# Binder helices against a bacterial antitoxin

The target is an antitoxin from bacteria.

Target sequence: MKLSSKIKPLSYLKVHASEIIRNINKEKEPLIITQNGEAKVVLQDIDSYEQTQETLNLLKILALGNKQIEEDKIKPSSDVFDKIYKSNENA

Starting binder sequence: DNLFSFFSSDPESPEALREQFRQILPVAKKAVAKAEEDADGDESRLIRLLRQALGIFEILDKRGKALDEKLLKQAIPVFERVLRILQQ

In silico complex, binder last:
């Protein structure tokens, strides 16, 4: 990827907006827009944005699920013990 | 083909929510396996994560422990959206 083709000033966006949208949707590569020589905005196709958001959601779900697996390894299975204990209880 | 019909239910109880997941799981696993055969580039990461998430939830379900209702309610819509992305 050439950085010069992926970083453009705001003035370029103002003149080439339709072409930029077509190219971003075709190539799936983000475009960085600068103002006064500073990067200010990332333009990204909606499909890539959606995939990134769902990737983050899956990572969160994985972390929470792994946490529950590790907590289950530490804690005894009290529900099973409660059923056995109560069925044998003479009180 | 009717995978997404399982996602449209609105379960009224924690038990119904777990049953929804149990109906989704085998069909989702089959869809993931097929997507892995055809996957290229960026889709491979999304597929691996979905497979791992389905696997974790299957482990939790098989251990006879109830899945956290909040976690399952969060996960099922994400599974649906990811599966729809993979089948585009």
């Amino acid at each position: 990827m050439k950085l010069s083709s992926k970083i453009k000033p705001l003035s370029y966006l103002k003149v080439h907006a339709s072409e930029i949208i077509r190219n971003i949707n075709k190539e799936k590569e983000p475009l960085i827009i600068t103002q006064n020589g500073e990067a200010k905005v990332v333009l990204q196709d909606i499909d890539s944005y959606e995939q990134t958001q769902e990737t983050l959601n899956l990572l969160k779900i994985l972390a929470l699920g792994n946490k529950q697996i590790e907590e289950d390894k530490i804690k005894p299975s009290s529900d099973v013990f409660d059923k056995i204990y109560k069925s044998n209880e003479n009180a | 083909d009717n995978l997404f019909s399982f996602f449209s239910s609105d379960p009224e109880s924690p038990e119904a929510l777990r049953e929804q997941f149990r109906q989704i799981l085998p069909v989702a696993k089959k869809a993931v396996a097929k997507a892995e055969e055809d996957a290229d580039g960026d889709e491979s990461r999304l597929i691996r994560l979905l497979r791992q998430a389905l696997g974790i939830f299957e482990i939790l379900d098989k251990r006879g422990k109830a899945l956290d209702e909040k976690l399952l309610k969060q996960a099922i819509p994400v599974f649906e959206r990811v599966l729809r992305i993979l089948q585009q």

Computation, not experiment, supplied every structure and every verdict on binding given here.

## The loop after helix 2, and the helix faces beside it

With the replacement lysine 65 to tyrosine introduced, the predicted affinity of the binder for the target fell, and the starting design remained the running best. Lys65 sits in the binder's loop between helices 2 and 3, where it rested against the target's Asp72. The model found no settled placement for the tyrosine mutant, so its new contacts cannot be read. One inference is that a bulky aromatic ring suits this loop poorly.

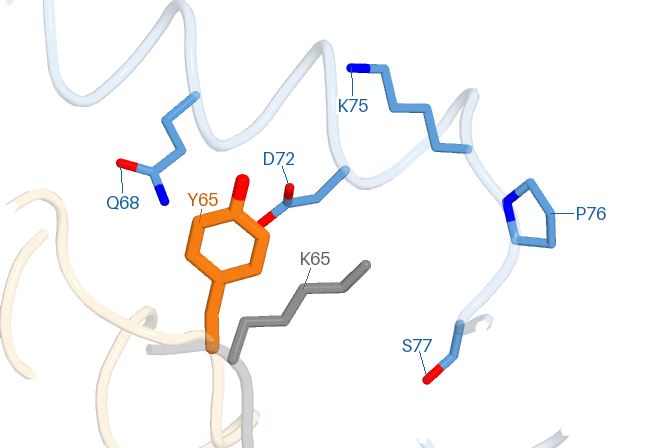
Lysine 65 to tyrosine, with the old side chain in gray, the new one in orange and the target's Gln68, Asp72, Lys75, Pro76 and Ser77 in blue; the mutant is laid onto the earlier design's pose. Only one of the repeated predictions is pictured each time, with dashes for its possible hydrogen bonds; the text goes by what most predictions agree on, which may be fewer bonds.

Here is the call for isoleucine 56 to leucine together with leucine 71 to serine: predicted binding was far down, and the pair was dropped. Ile56, on the binder's helix 2, had lain against the target's Leu62, Gly65 and Ile69; Leu71, on helix 3, had covered the target's Leu64. The mutant had no dependable pose. Serine is small and polar, so it probably covers Leu64 less well, but the two replacements came together and the blame cannot be divided.

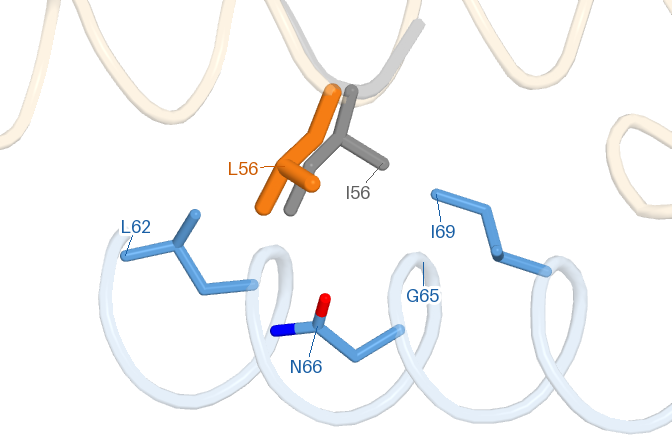
Isoleucine 56 to leucine near the target's Leu62, Gly65, Asn66 and Ile69, with the mutant laid onto the earlier design's pose.

## Arginine 81 and the middle of the helices

The arginine 81 to leucine mutant was predicted to behave as a badly compromised binder, and the running best stood. Arg81 is on the binder's helix 3, where it lay against the target's Glu54 and formed a salt bridge with it. Leucine has no charge to offer Glu54, which is the likely reason for the loss. The model could not place this mutant reliably either.

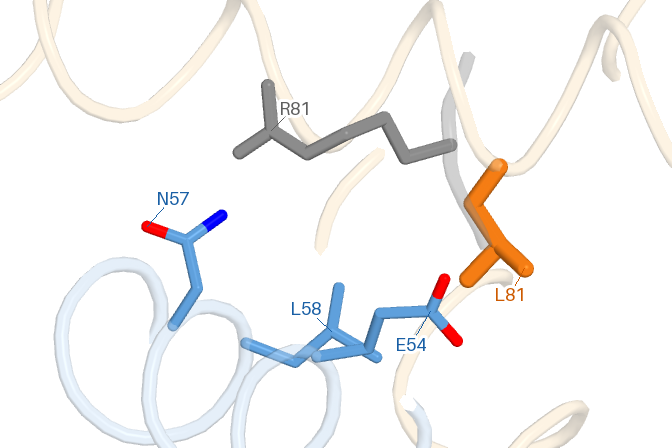
Arginine 81 to leucine, with the target's Glu54, Asn57 and Leu58.

With arginine 81 to glutamate introduced, the predicted affinity fell steeply, and arginine was kept. This replacement reverses the charge, turning an attraction to the target's Glu54 into a probable repulsion between two acids. No trustworthy arrangement emerged from which to read the contacts that replaced the salt bridge.

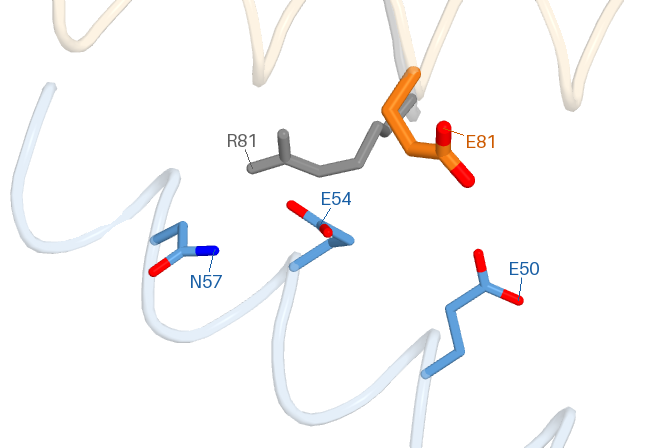
Arginine 81 to glutamate near the target's Glu50, Glu54 and Asn57, with the mutant laid onto the earlier design's pose.

Here is the call for leucine 49 to tryptophan together with valine 78 to isoleucine: predicted binding was far down, and neither was carried forward. Leu49, on the binder's helix 2, had touched the target's Thr55, Leu58, Leu59 and Leu62. Val78, on helix 3, had touched the target's Asn57, Leu58 and Ile61. Both new side chains are larger, so crowding is a reasonable inference, but the model's pose was too uncertain to show it, and either replacement could be responsible.

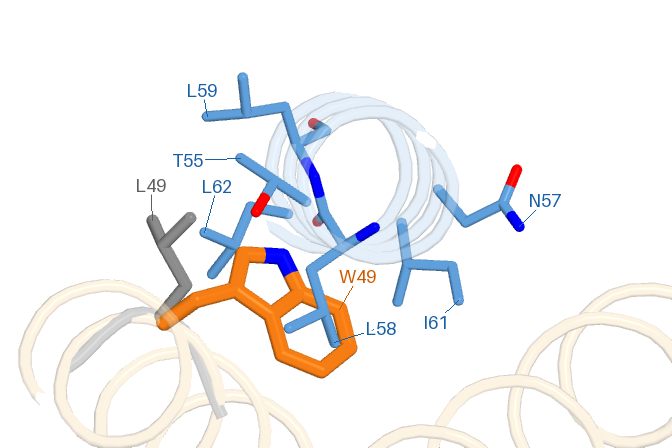
Leucine 49 to tryptophan near the target's Thr55, Asn57, Leu58, Leu59, Ile61 and Leu62, with the mutant laid onto the earlier design's pose.

The arginine 81 to tyrosine mutant was predicted to behave as a severely compromised binder, leaving the running best unchanged. Tyrosine has a polar hydroxyl but no positive charge, so it cannot restore the salt bridge with the target's Glu54. That lost charge is the probable explanation, although this mutant's own interface was not resolved.

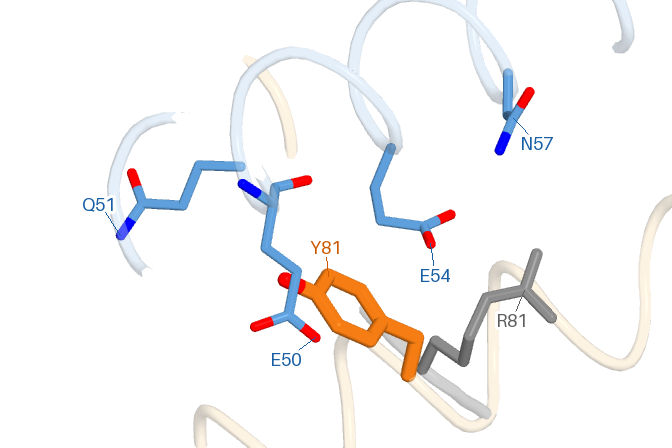
Arginine 81 to tyrosine near the target's Glu50, Gln51, Glu54 and Asn57, with the mutant laid onto the earlier design's pose.

With phenylalanine 57 to isoleucine and valine 78 to isoleucine introduced, the predicted affinity fell sharply, and both were discarded. Phe57, on the binder's helix 2, had rested on the target's Ile61, which Val78 also touched from helix 3. The model gave no firm position for either new side chain. Isoleucine 78 had now appeared in two strongly disfavored pairs, which makes its extra bulk a suspect, but it was not tested alone.

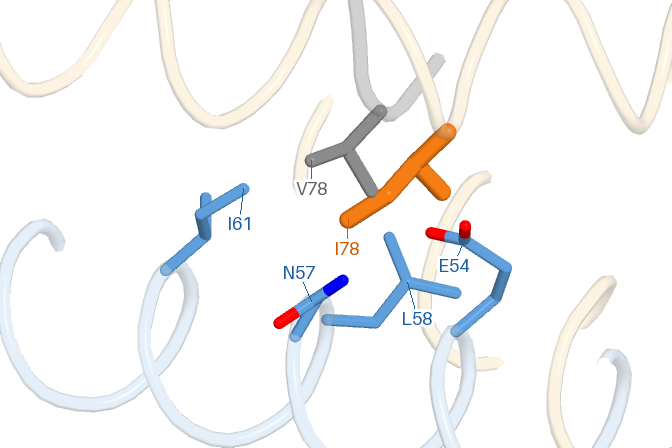
Valine 78 to isoleucine near the target's Glu54, Asn57, Leu58 and Ile61, with the mutant laid onto the earlier design's pose.

## Position 56 and its neighbors along the groove

Here is the call for isoleucine 56 to methionine: predicted binding was up, and this mutant became the running best. On the binder's helix 2, Met56 kept the contacts Ile56 had made with the target's Leu62, Gly65 and Ile69. Elsewhere three contacts disappeared: Leu46 with Thr55, Leu49 with Leu62, and Ile85 with Gln51. The contact list therefore does not explain the gain. Methionine's longer, more flexible side chain may simply fit better.

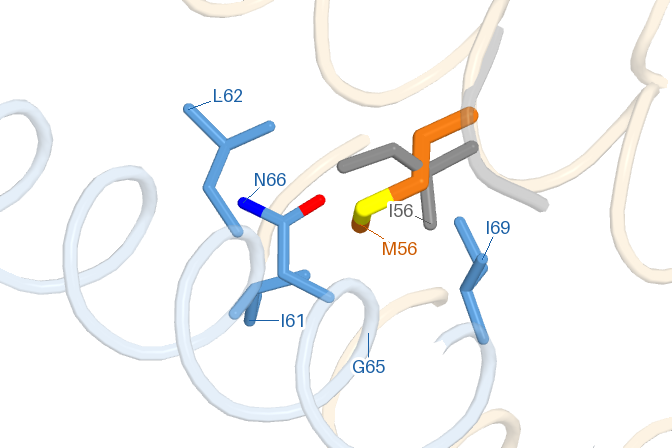
Isoleucine 56 to methionine, with the target's Ile61, Leu62, Gly65, Asn66 and Ile69.

The mutant carrying leucine 49 to glutamine and alanine 66 to glutamine was predicted to behave as a binder equivalent to the running best, so Met56 alone was kept. On helix 2, Gln49 held the contacts Leu49 had with the target's Thr55, Leu58 and Leu59. In the loop, Ala66 had made only slight contact with the target's Gln68, while Gln66 formed a hydrogen bond to it through its backbone. Glutamine is about as long as leucine, which may be why position 49 kept its contacts. Nearby, Leu46 gained Thr55, Met56 gained Ile61 and Leu71 gained Gly65, while Ala53 lost Leu62.

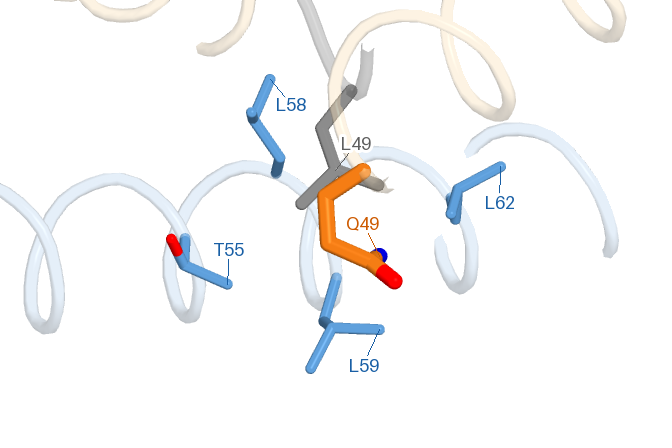
Leucine 49 to glutamine, with the target's Thr55, Leu58, Leu59 and Leu62.

With leucine 71 to isoleucine introduced, the predicted affinity fell, and leucine stayed. On the binder's helix 3, Ile71 still touched the target's Leu64, just as Leu71 had, and Leu46 even gained a contact with Thr55. Nothing in the contacts accounts for the decline. The two side chains match in size and polarity, so a subtler difference in shape may matter.

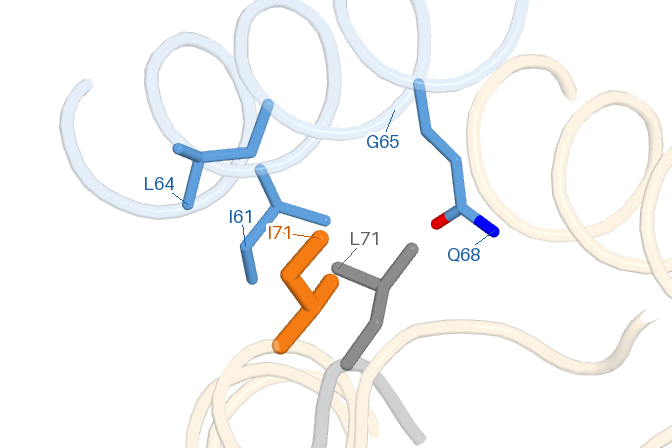
Leucine 71 to isoleucine, with the target's Ile61, Leu64, Gly65 and Gln68.

Here is the call for leucine 50 to isoleucine together with aspartate 68 to threonine: predicted binding was far down, and the running best was unchanged. Leu50, on the binder's helix 2, had rested on the target's Leu58, and Asp68, in the loop, had lightly brushed the target's Gln68. The threonine removes a negative charge, whereas the isoleucine changes only shape. With no reliable pose and no separate test, neither can be singled out.

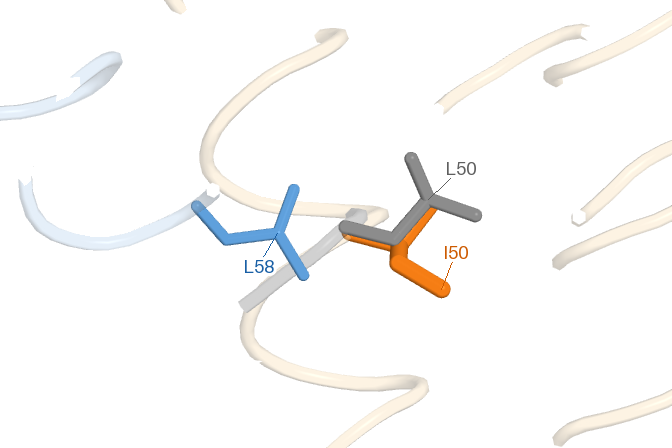
Leucine 50 to isoleucine, with the target's Leu58.

## The start of helix 2, the loop, and the hydrophobic rows

The mutant with aspartate 42 to arginine and leucine 67 to phenylalanine was predicted to behave as an improved binder, and it became the running best. Asp42, on the binder's helix 2, had only grazed the target's Gln51; Arg42 lay against the target's Lys28 and hydrogen-bonded to Ser48. In the loop, Phe67 made no more than the slight contact with Gln68 that Leu67 had. Leu49 regained Leu62, and Met56 and Leu71 each gained Ile61, while Leu50 lost Leu58. Arginine's longer polar side chain plausibly helped, but the pair was not separated.

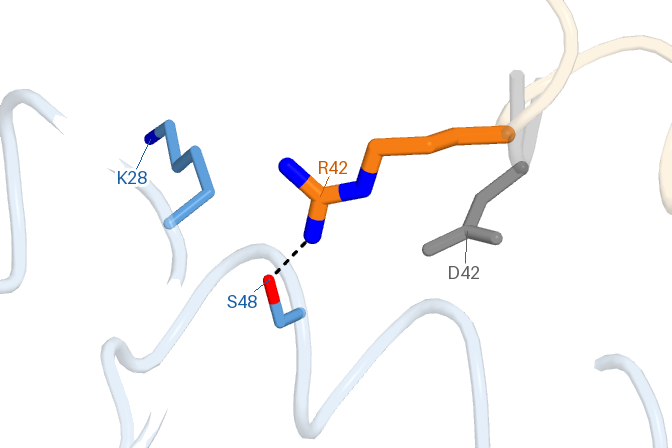
Aspartate 42 to arginine near the target's Lys28 and Ser48, with the old binder laid onto the new pose.

With leucine 49 to isoleucine introduced, the predicted affinity fell, and the mutant was set aside. Ile49 kept the target's Leu58 and Leu59 but lost Leu62. Leu50 regained Leu58, while the hydrogen bond from Asp68's backbone to the target's Gln68 disappeared. Losing Leu62 may have contributed, yet that contact was also missing when Met56 was predicted to improve binding, so the explanation is incomplete.

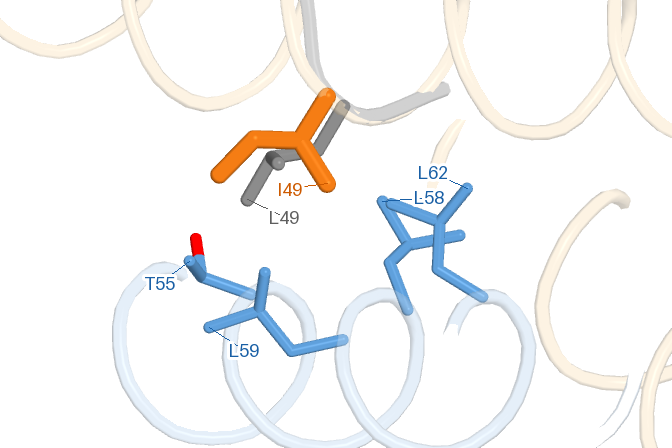
Leucine 49 to isoleucine near the target's Thr55, Leu58, Leu59 and Leu62, with the old binder laid onto the new pose.

Here is the call for arginine 63 to leucine together with phenylalanine 79 to isoleucine: predicted binding was down, and both were dropped. At the end of the binder's helix 2, Leu63 made the same slight contacts with the target's Ile69 and Asp72 as Arg63. On helix 3, Phe79 had covered the target's Leu58, but Ile79 held no lasting contact. Leu50, Leu60 and Lys65 gained Leu58, Gln68 and Asp72 respectively; Leu49 lost Leu62, and Asp68 lost its backbone hydrogen bond to Gln68. The smaller, non-aromatic side chain at 79 is a plausible cause, though losing the charge at 63 could also contribute.

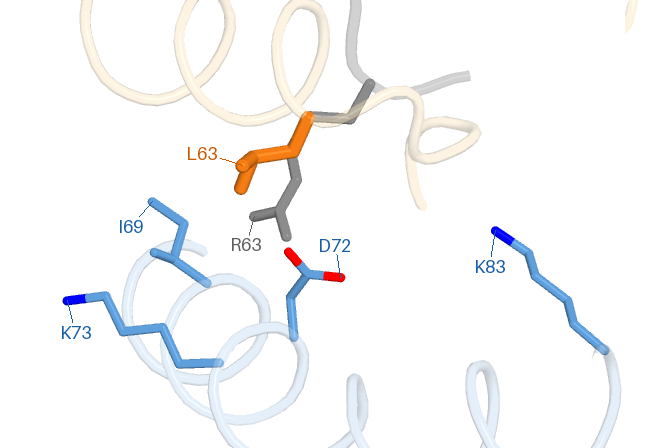
Arginine 63 to leucine, with the target's Ile69, Asp72, Lys73 and Lys83.

The mutant carrying alanine 53 to serine and lysine 65 to alanine was predicted to behave as a binder equivalent to the running best, so neither was adopted. Ser53, on the binder's helix 2, still touched the target's Leu62, as Ala53 had. In the loop, neither Lys65 nor Ala65 held a lasting contact in this background. Leu49's contact with Leu62 and Asp68's backbone hydrogen bond to Gln68 were lost. Serine is nearly as small as alanine, which probably explains why position 53 accepted it.

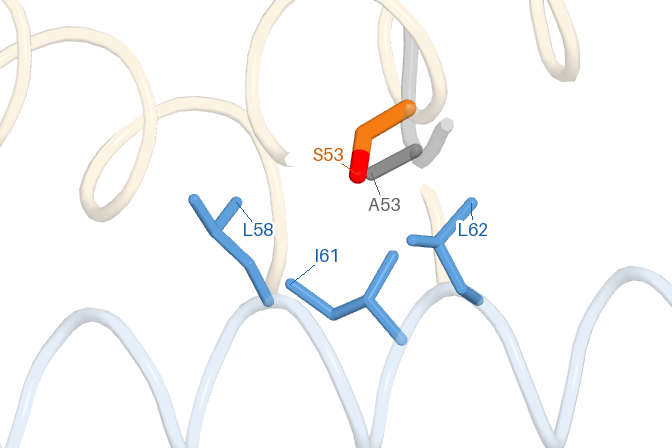
Alanine 53 to serine, with the target's Leu58, Ile61 and Leu62.

## Helix 1, and the far end of helix 2

With alanine 16 to glutamate and methionine 56 to tyrosine introduced, the predicted affinity rose, and the mutant became the running best. Position 16, on the binder's helix 1, had no steady target contact before or after. At 56, methionine had touched the target's Ile61, Leu62 and Gly65; tyrosine kept Leu62 and formed a hydrogen bond with Asn66. The whole pose also shifted: Glu12's backbone hydrogen-bonded to the target's Tyr85, and Pro14 met Asp82 and Tyr85, while Phe57 lost Ile61 and Leu60 lost Ile69. Tyrosine's mix of aromatic ring and polar hydroxyl may suit this spot, though Glu16 was not tested apart from it.

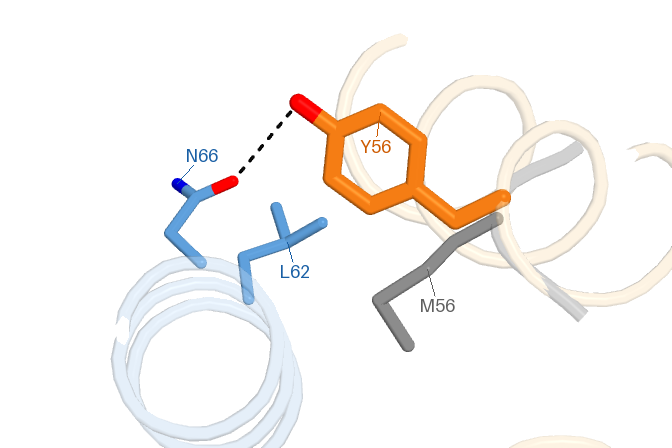
Methionine 56 to tyrosine near the target's Leu62 and Asn66, with the old binder laid onto the new pose.

Here is the call for glutamine 52 to valine together with leucine 60 to valine: predicted binding was far down, and the running best held. Both residues are on the binder's helix 2, where Gln52 lay against the target's Leu62 and Leu60 against Ile74. Valine is shorter than either, so lost reach is a fair inference, but the mutant's pose was too uncertain to confirm it or to divide the blame.

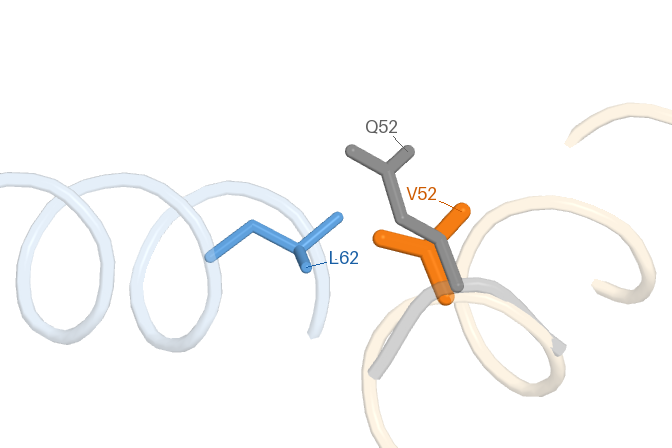
Glutamine 52 to valine near the target's Leu62, with the mutant laid onto the earlier design's pose.

The mutant with glutamine 52 to valine and lysine 65 to tyrosine was predicted to behave as a badly compromised binder, and it was not kept. In the shifted pose, Lys65 lay against the target's Ile74 and hydrogen-bonded to Ser77 through its backbone. Tyrosine at 65 had already been disfavored alone in the starting design, and its bulk may again be a problem. Valine 52 was common to both of these strongly disfavored pairs, but no mutant isolated it.

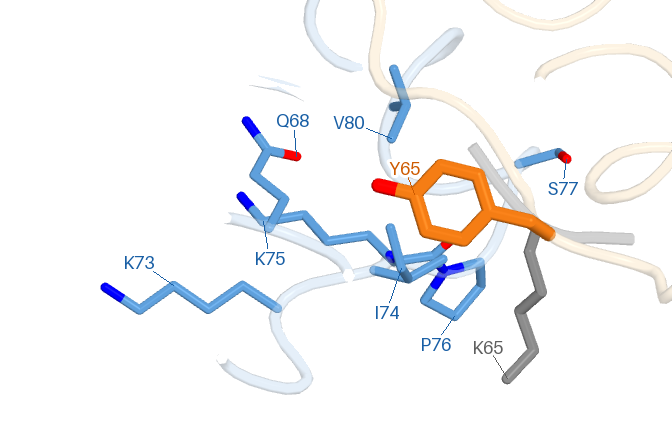
Lysine 65 to tyrosine near the target's Gln68, Lys73, Ile74, Lys75, Pro76, Ser77 and Val80, with the mutant laid onto the earlier design's pose.

The overall best was therefore the design carrying Glu16, Arg42, Tyr56 and Phe67, predicted to bind far better than the starting one.

Final binder sequence: DNLFSFFSSDPESPEELREQFRQILPVAKKAVAKAEEDADGRESRLIRLLRQALGYFEILDKRGKAFDEKLLKQAIPVFERVLRILQQ

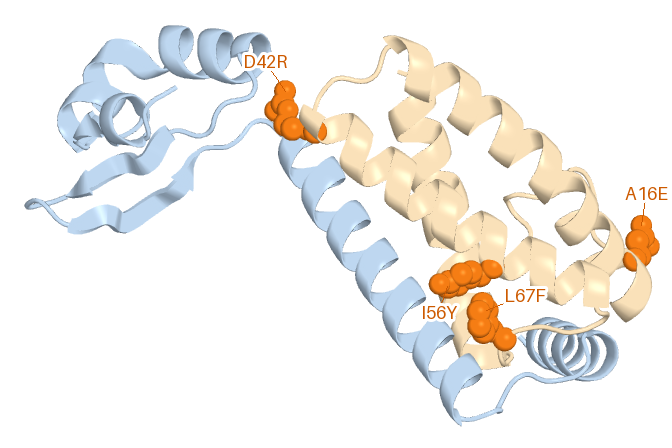
The whole final complex, with the target in pale blue, the binder in pale orange and the side chains that differ from the start shown as orange spheres.

## What this target wants from a binder

The clearest lesson concerns position 81. The predictions favor a positive charge there, facing the target's Glu54: leucine, tyrosine and glutamate were each tested alone, and each was strongly disfavored.

Along helices 2 and 3, the predictions favor hydrophobic side chains against the target's Leu58, Ile61, Leu62 and Leu64. Leucine is the safest choice at 49 and 71, since isoleucine alone was disfavored at both. Position 49 is not strictly hydrophobic, because glutamine was tolerated there alongside Gln66. Keeping Leu50, Val78 and Phe79 is prudent, but their replacements were tested only in pairs.

Position 56 favors a longer side chain than isoleucine. Methionine helped alone in the predictions, and tyrosine, which adds a hydrogen bond with the target's Asn66, did so alongside Glu16. Arginine at 42, near the target's Ser48, is promising but arrived with Phe67. In the final model, Phe67 touches the target's Gly65, Gln68, Ile69 and Ile74.

The predictions advise against tyrosine at 65, and they give reason for caution about valine at 52. Small side chains at 53 appear acceptable. More broadly, similar size and greasiness did not make a replacement safe, and a tally of contacts often failed to anticipate the predicted outcome.